Side-chain swaps in a minibinder against a bacterial PTS EIIB type-2 domain-containing protein

Target sequence: MKDKVNILLVCGYGVGSSLLLKMTAEKQMVKYGINAEMKHTSAGEASGFSDWADIIAVNSKLADIVNEREFPGKHIIKIMNIMNGDEVGSAINNVVQEYYKDAIKR

Starting binder: SKPDALEKAILREIVDAVVEGGVEALDLLAEAIEKFDERTVDLLIDVVEDVIEDIENDPDADSKKNQNKLMKARVILKLAKKRKKKLQ

The predicted pose of the binder on its target:
């Protein structure tokens, strides 16, 4: 019964865009009351987090590079607009509500 | 390079969303810029300069909407250049 979710934020090949996606997600976890640990990484380094991650939120432009073969049994969320808090927050919350209910702080 | 081109395209999407969005998006990017490395800052400056040029060349550049976008883009550029100076 996992009461904390590990979320990997993946965007671009630099730390800049991935950091921004992570910061967007951080504000949303507070809003939804989700107990999460979050890390950001580049697309080229994402597979190294496979054992740690429960949820991978990835920029949709990188979906072909961040593939499900490298994240077996993990939830991959494709984000169209990484600045859209409502999109990022609702997508993560949908997974948490279904699979990680104990991580919700109510 | 190909990695730089992809990161610029993603940064362009971010800048476009920020200039079209509310103050919250701009504040978030401003906070992130303070943590960017020099490579990311250089790419961001290039992207923002392109955005400013595109808005200024728009036939409707004088519209209230485009002037607001231009103001936000210039703020982003100023913050990025300030960060670059700190990194040198």
């Amino acid at each position: 019964m996992k009461d904390k979710v590990n979320i990997l934020l993946v965007c671009g090949y630099g730390v800049g865009s991935s950091l921004l996606l992570k910061m967007t997600a951080e504000k949303q976890m507070v809003k939804y009351g989700i107990n999460a640990e979050m890390k950001h990484t580049s697309a080229g380094e994402a597979s190294g987090f496979s054992d740690w991650a429960d949820i991978i939120a990835v920029n949709s432009k990188l979906a072909d590079i961040v593939n499900e073969r490298e994240f077996p049994g993990k939830h991959i969320i494709k984000i169209m607009n990484i600045m859209n808090g409502d999109e990022v927050g609702s997508a993560i919350n949908n997974v948490v509500q279904e699979y990680y209910k104990d991580a919700i702080k109510r | 390079s190909k990695p730089d081109a992809l990161e610029k395209a993603i940064l362009r999407e971010i800048v476009d969303a920020v200039v079209e969005g509310g103050v919250e998006a701009l504040d978030l990017l401003a906070e992130a810029i303070e943590k960017f490395d020099e490579r990311t800052v250089d790419l961001l400056i290039d992207v923002v300069e392109d955005v400013i040029e595109d808005i200024e060349n728009d036939p409707d550049a004088d519209s209230k909407k485009n002037q607001n976008k231009l103001m936000k883009a210039r703020v982003i550029l100023k913050l990025a250049k300030k960060r670059k100076k700190k990194l040198q």

All structures and effects described here are predictions from a model, and none has been checked by experiment.

1. With A17→L/F36→R in the starting binder, predicted binding is essentially unchanged. Binder A17 rests against target M83 and binder F36 against target G16, while neither replacement holds a steady contact. The binder also docks differently, so the result says little about what either position tolerates in the original arrangement. The starting design remains the baseline.

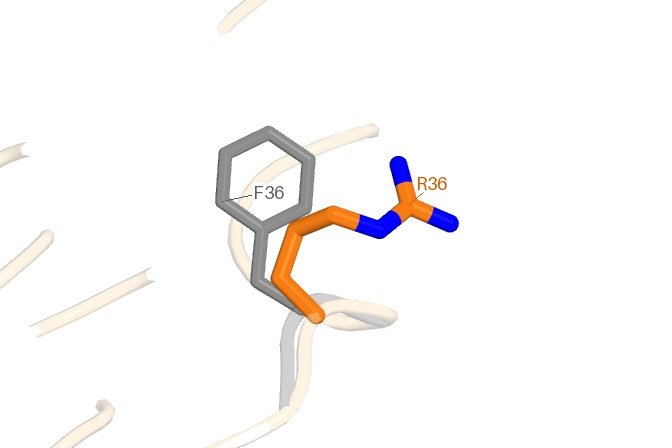
F36→R with the old binder overlaid on the new pose; close-ups show the old side chain in gray, the new in orange and target residues in blue, though none is near enough here. Dashes in these pictures mark polar contacts in a single prediction; the description keeps to bonds found in a majority of the models.

2. L6→A/R39→E makes no real difference to predicted affinity. Alanine still reaches target Y13, as the leucine does, although binder P3 loses touch with that ring. R39 only grazes target Y13 and G14, and glutamate finds no lasting partner. The arginine's positive charge appears dispensable, at least in this pairing. Neither swap is kept.

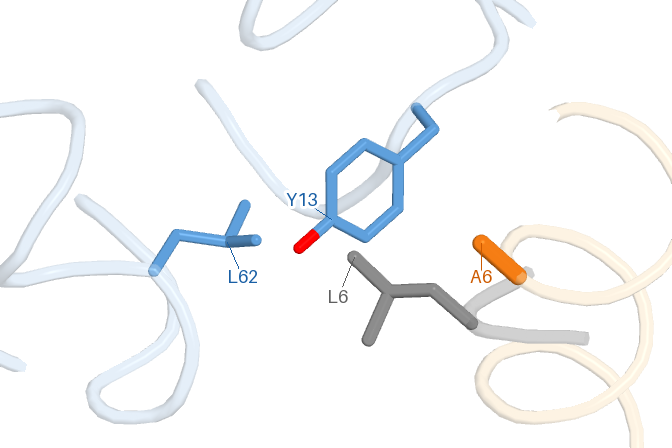
L6→A, with target Y13 and L62.

3. L29→D is predicted to diminish binding. The leucine just brushes target L20, and the aspartate has no steady contact. Binder L26 picks up target M83, but binder L28 and E31 both lose target M23. A carboxylate is costly to shield from water, so placing one beside this hydrophobic patch may unsettle the binder's second helix. The baseline stands.

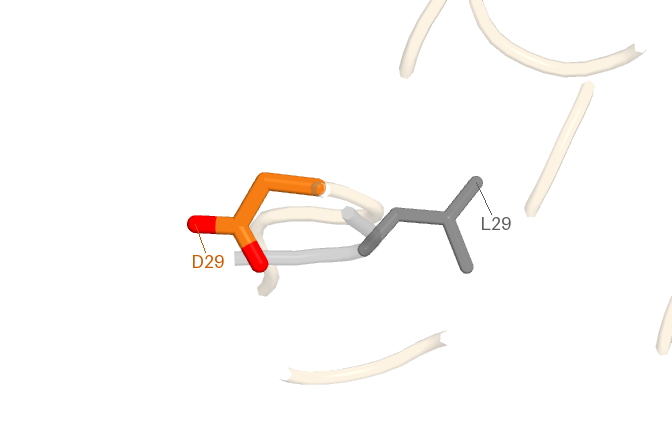
L29→D with the old binder overlaid on the new pose and no target residue within drawing range.

4. Predicted binding is improved by E13→D/L28→I. The shorter aspartate gives up the glutamate's packing against target K61 but preserves the salt bridge. Isoleucine retains target M23, K27 and M83 while releasing L20 and T24, and binder L29, A32 and F36 now close around target L20. Binder E7 loses its hydrogen bond to the backbone of target S17. Better burial of target L20 could explain the gain, though neither swap can be credited alone. This design becomes the baseline.

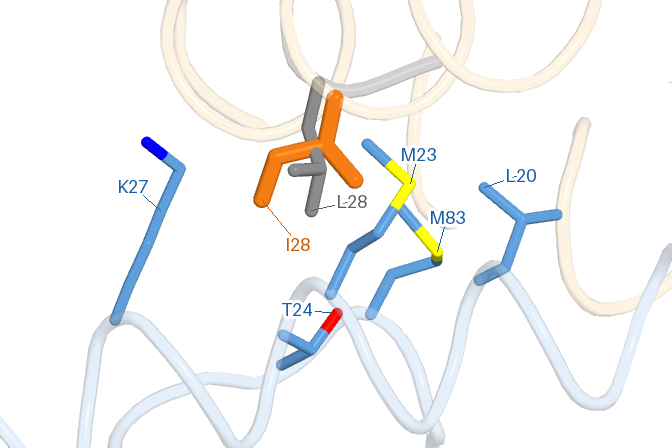
L28→I, with target L20, M23, T24, K27 and M83.

5. Predicted affinity increases with P3→H. Both proline and histidine lie against target Y13, from the start of the binder's first helix. A flat imidazole may complement the tyrosine ring better, but the contact partners are the same and do not establish a reason. H3 joins the baseline.

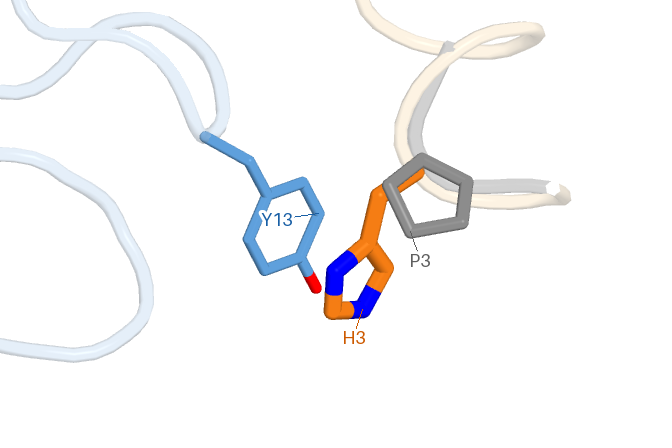
P3→H, with target Y13.

6. Predicted binding is reduced by A17→G. The alanine's methyl group, on the first helix, touches target M83, and glycine has no side chain to take its place. Glycine also makes helices less stable, so both lost hydrophobic contact and a looser backbone may contribute. The baseline keeps A17.

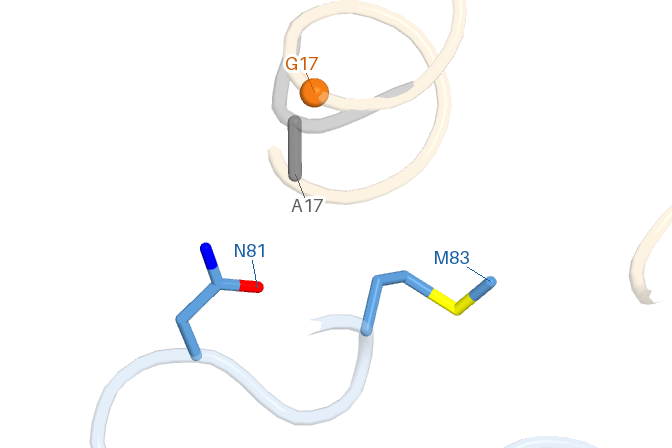
A17→G, with target N81 and M83.

7. K35→F leaves predicted binding about where it is. The lysine, at the end of the second helix, already leans on target L19, and phenylalanine meets the same residue. Lysine's hydrocarbon stem is probably enough for this contact, leaving little for an aromatic ring to add. K35 stays.

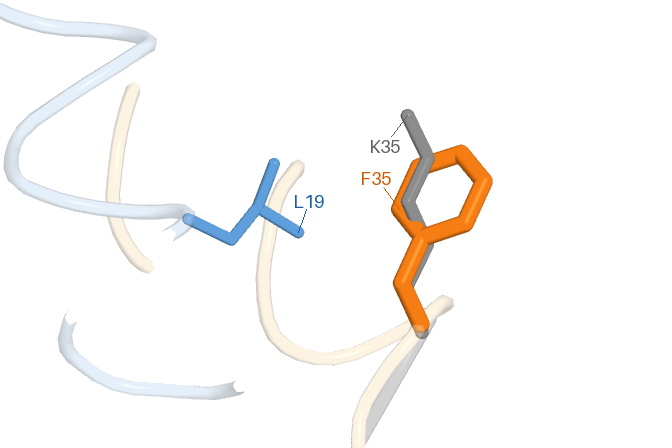
K35→F, with target L19.

8. Predicted affinity holds roughly steady with I10→T. In the baseline, the isoleucine only skims target C11, G12, S17, N59 and K61, while threonine settles against C11 and G12. Binder E7 gains contact with target Y13 and G14 and recovers its bond to the S17 backbone, but binder I28 loses target M23. A smaller, more polar branched residue seems acceptable beside this target loop, without a net benefit. The swap is not carried forward.

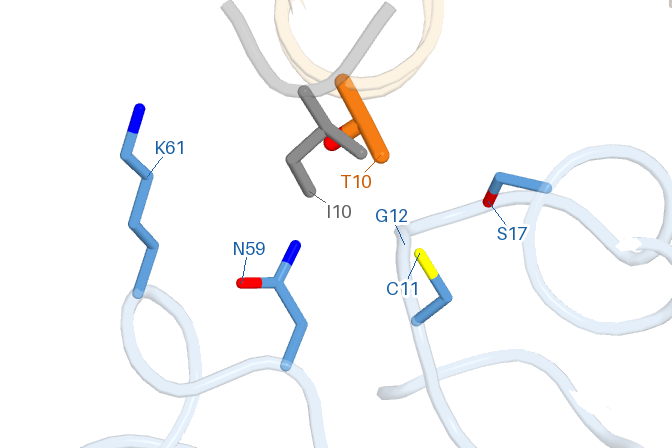
I10→T, with target C11, G12, S17, N59 and K61.

9. For A25→V, predicted binding is effectively unchanged. The alanine, in the second helix, is at the limit of its reach to target M83, and the larger valine makes proper contact. Binder I14, A17 and I28 already cover that methionine, which may be why a further neighbor adds so little. The baseline retains alanine.

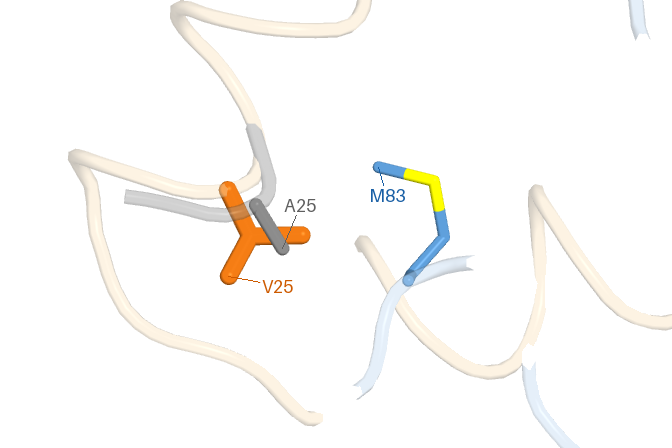
A25→V, with target M83.

10. Predicted affinity decreases with A17→T. Threonine preserves the alanine's contact with target M83 and adds a hydrogen bond to target N81, but neighboring binder V18 loses M83. A side chain that branches so near the backbone may crowd this spot, and it suits a helix less well than alanine. The new hydrogen bond apparently does not cover the cost, and A17 remains.

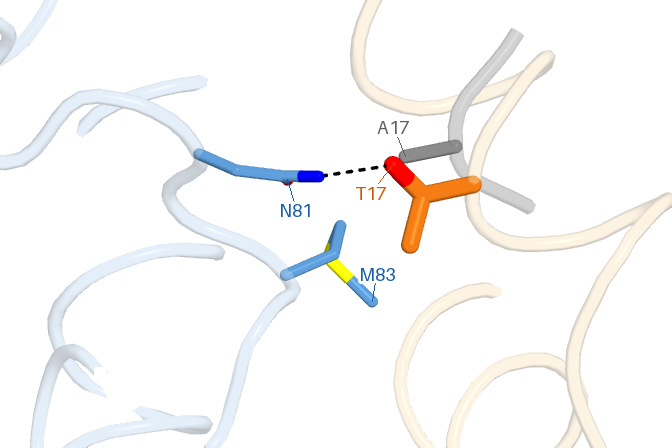
A17→T, with target N81 and M83.

11. T40→D is predicted to boost binding. The threonine, in the third helix, hardly reaches target G16. Aspartate hydrogen-bonds to the G16 backbone and rests against target G14. G16 lies near the start of a target helix, where exposed backbone NH groups tend to welcome a carboxylate, so this bond is a likely source of the gain. Binder E7 also picks up target G12 and binder I10 gains target K61 and L62, while binder F36 loses target L20. D40 enters the baseline.

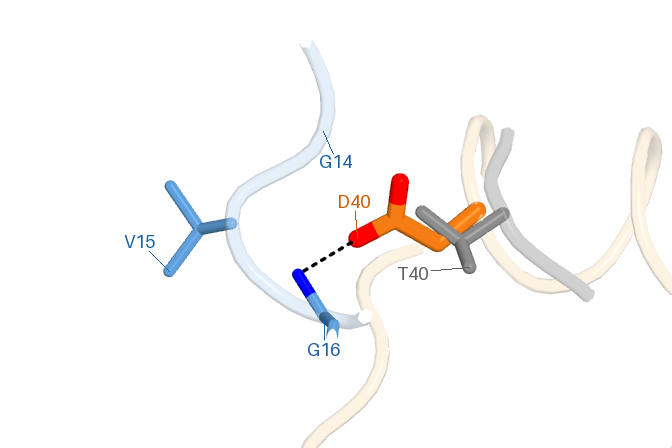
T40→D, with target G14, V15 and G16.

12. A17→L, now on its own, is predicted to diminish binding sharply. Leucine still touches target M83, but binder V18 loses that residue, binder I10 loses target L62 and binder E7 loses target G12. Losses spread along the first helix suggest that the added bulk wedges it away from the target. Design 1 absorbs the same swap, but with other sequence differences and in another pose. The baseline keeps its alanine.

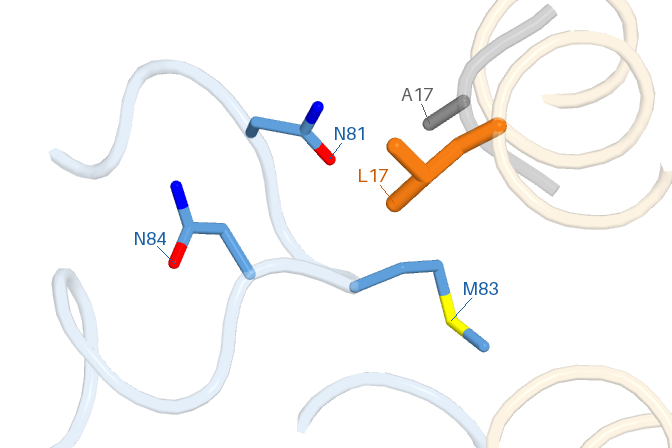
A17→L, with target N81, M83 and N84.

13. M71→R has no appreciable effect on predicted binding. The position is in the binder's fourth helix, and neither methionine nor arginine engages the target steadily. Binder I10 loses its contact with target L62, evidently at little cost. The swap is dropped.

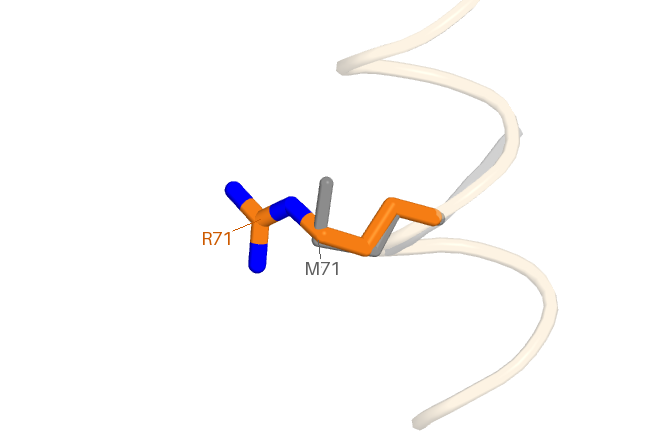
M71→R, with no target residue close enough to show.

14. Predicted affinity stays much the same with E31→K. The glutamate lies against target M23, whereas lysine makes only glancing contact. Methionine offers no charge to pair with, so tolerance of a charge reversal fits a minor contact at the rim of the interface. E31 is retained.

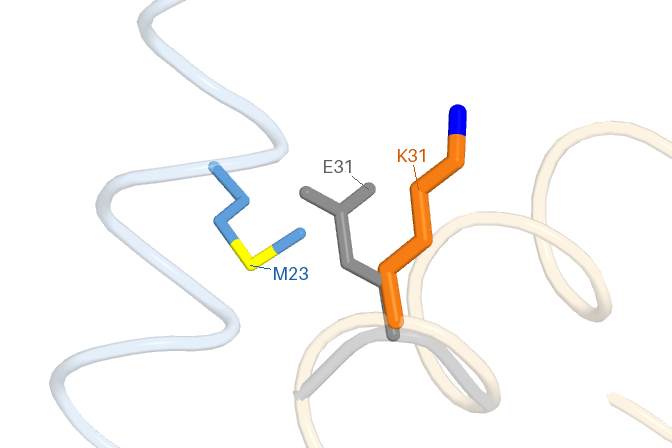
E31→K, with target M23.

15. Predicted binding is greatly reduced by I10→M/V18→Y. The isoleucine contacts target C11, K61 and L62, while methionine keeps L62 and trades the others for G12. The valine touches target M83, but tyrosine finds no stable partner, and binder A17 loses M83 too. Binder L6 loses target K61, binder E7 exchanges target G12 for contact with G14 and a bond to the S17 backbone, and binder L11 reaches S17. The first helix seems to shift to accommodate the larger residues, though either swap could be responsible. Both are discarded.

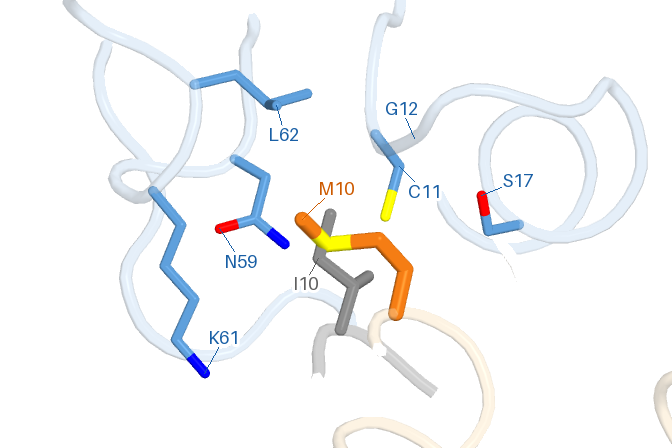
I10→M, with target C11, G12, S17, N59, K61 and L62.

16. With K78→R, predicted binding is practically unchanged. This fourth-helix position has no steady target contact with either side chain, and the positive charge is conserved, so the interface has little to respond to. The baseline keeps K78.

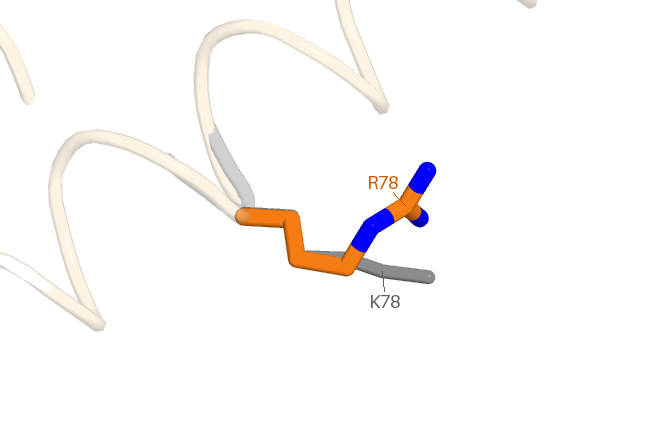
K78→R, with no target residue nearby to draw.

17. Predicted affinity decreases steeply with L6→I/E7→R. In the baseline, binder L6 sits against target Y13 and K61. Binder E7 touches target G12 and hydrogen-bonds to S17 and to the backbone of Y13 and G14. The new design cannot be placed on the target reliably, so its contacts are unknown. Arginine is the likelier cause, since it replaces a hydrogen-bond acceptor with a bulky donor, and position 6 tolerates alanine in design 2. Still, the two swaps are not tried separately. Neither is adopted.

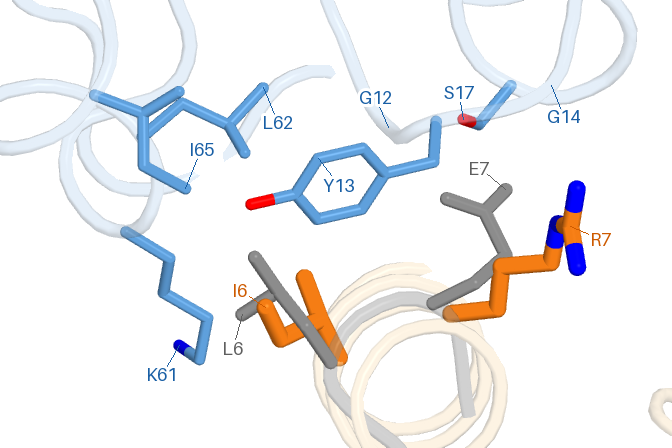
L6→I/E7→R, with target G12, Y13, G14, S17, K61, L62 and I65.

18. F36→T is predicted to diminish binding substantially. From the loop between the second and third helices, phenylalanine covers target G16, whose lack of a side chain lets a ring approach closely. Threonine makes no steady contact, and binder A32 loses target L19 as well. The ring probably helps seat this region in the present pose; design 1 manages without it, but docks differently. F36 stays.

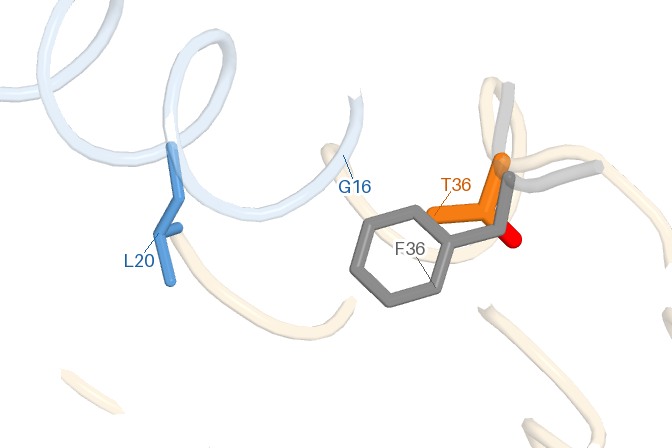
F36→T, with target G16 and L20.

19. Predicted binding is improved with L29→M/R39→M. Methionine at 29 maintains the leucine's contact with target L20, while methionine at 39 gives up the arginine's faint contact with target Y13 and G14. Binder I14 gains target S17 and binder F36 regains target L20. A flexible hydrophobic side chain may let the helices settle more closely, in keeping with the predicted penalty for aspartate at 29. Removing the arginine could also matter, so the credit cannot be divided. Both swaps are kept.

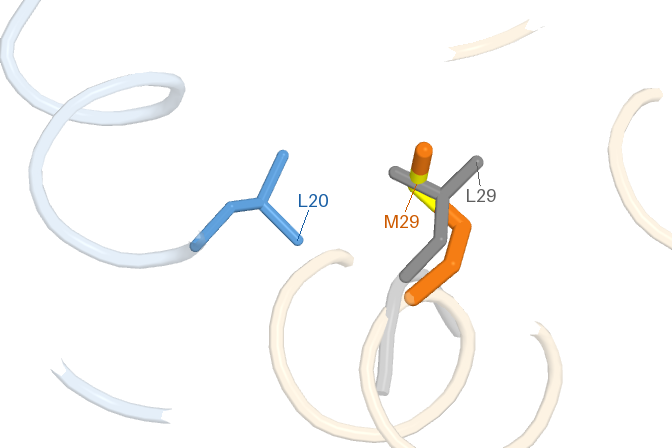
L29→M, with target L20.

The best design overall is design 19, carrying P3→H/E13→D/L28→I/L29→M/R39→M/T40→D. Its predicted binding is greatly improved over the starting binder, and its interface is modelled with confidence.

Final binder: SKHDALEKAILRDIVDAVVEGGVEALDIMAEAIEKFDEMDVDLLIDVVEDVIEDIENDPDADSKKNQNKLMKARVILKLAKKRKKKLQ

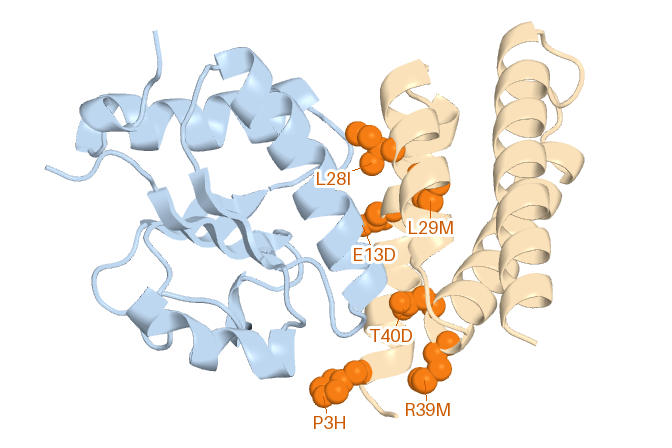
The whole final complex, with the target in pale blue, the binder in pale orange and side chains that differ from the start as orange spheres.

The predictions favor a binder that brings short acidic side chains to the target's loop and adjoining helix. Binder E7 bonds to target S17 and the Y13 and G14 backbone, D40 bonds to the target G16 backbone, and D13 pairs with target K61. Around them, binder H3 and L6 flank target Y13, with histidine preferred over proline, and a modest branched residue at 10 fits beside target C11.

The other part of the site, target L19, L20, M23 and M83, calls for well-fitted hydrophobic side chains. Binder I14, V18, I28, M29 and A32 supply them, and F36 spans target G16 and L20. Position 17 favors alanine in this pose, since glycine appears too small and threonine and leucine too bulky.

The changes to avoid are aspartate at 29, threonine in place of the ring at 36, the enlarged pair M10 and Y18, and the combination of I6 with R7. The swaps tried at peripheral positions 25, 31 and 35, and away from the interface at 71 and 78, leave predicted binding about the same.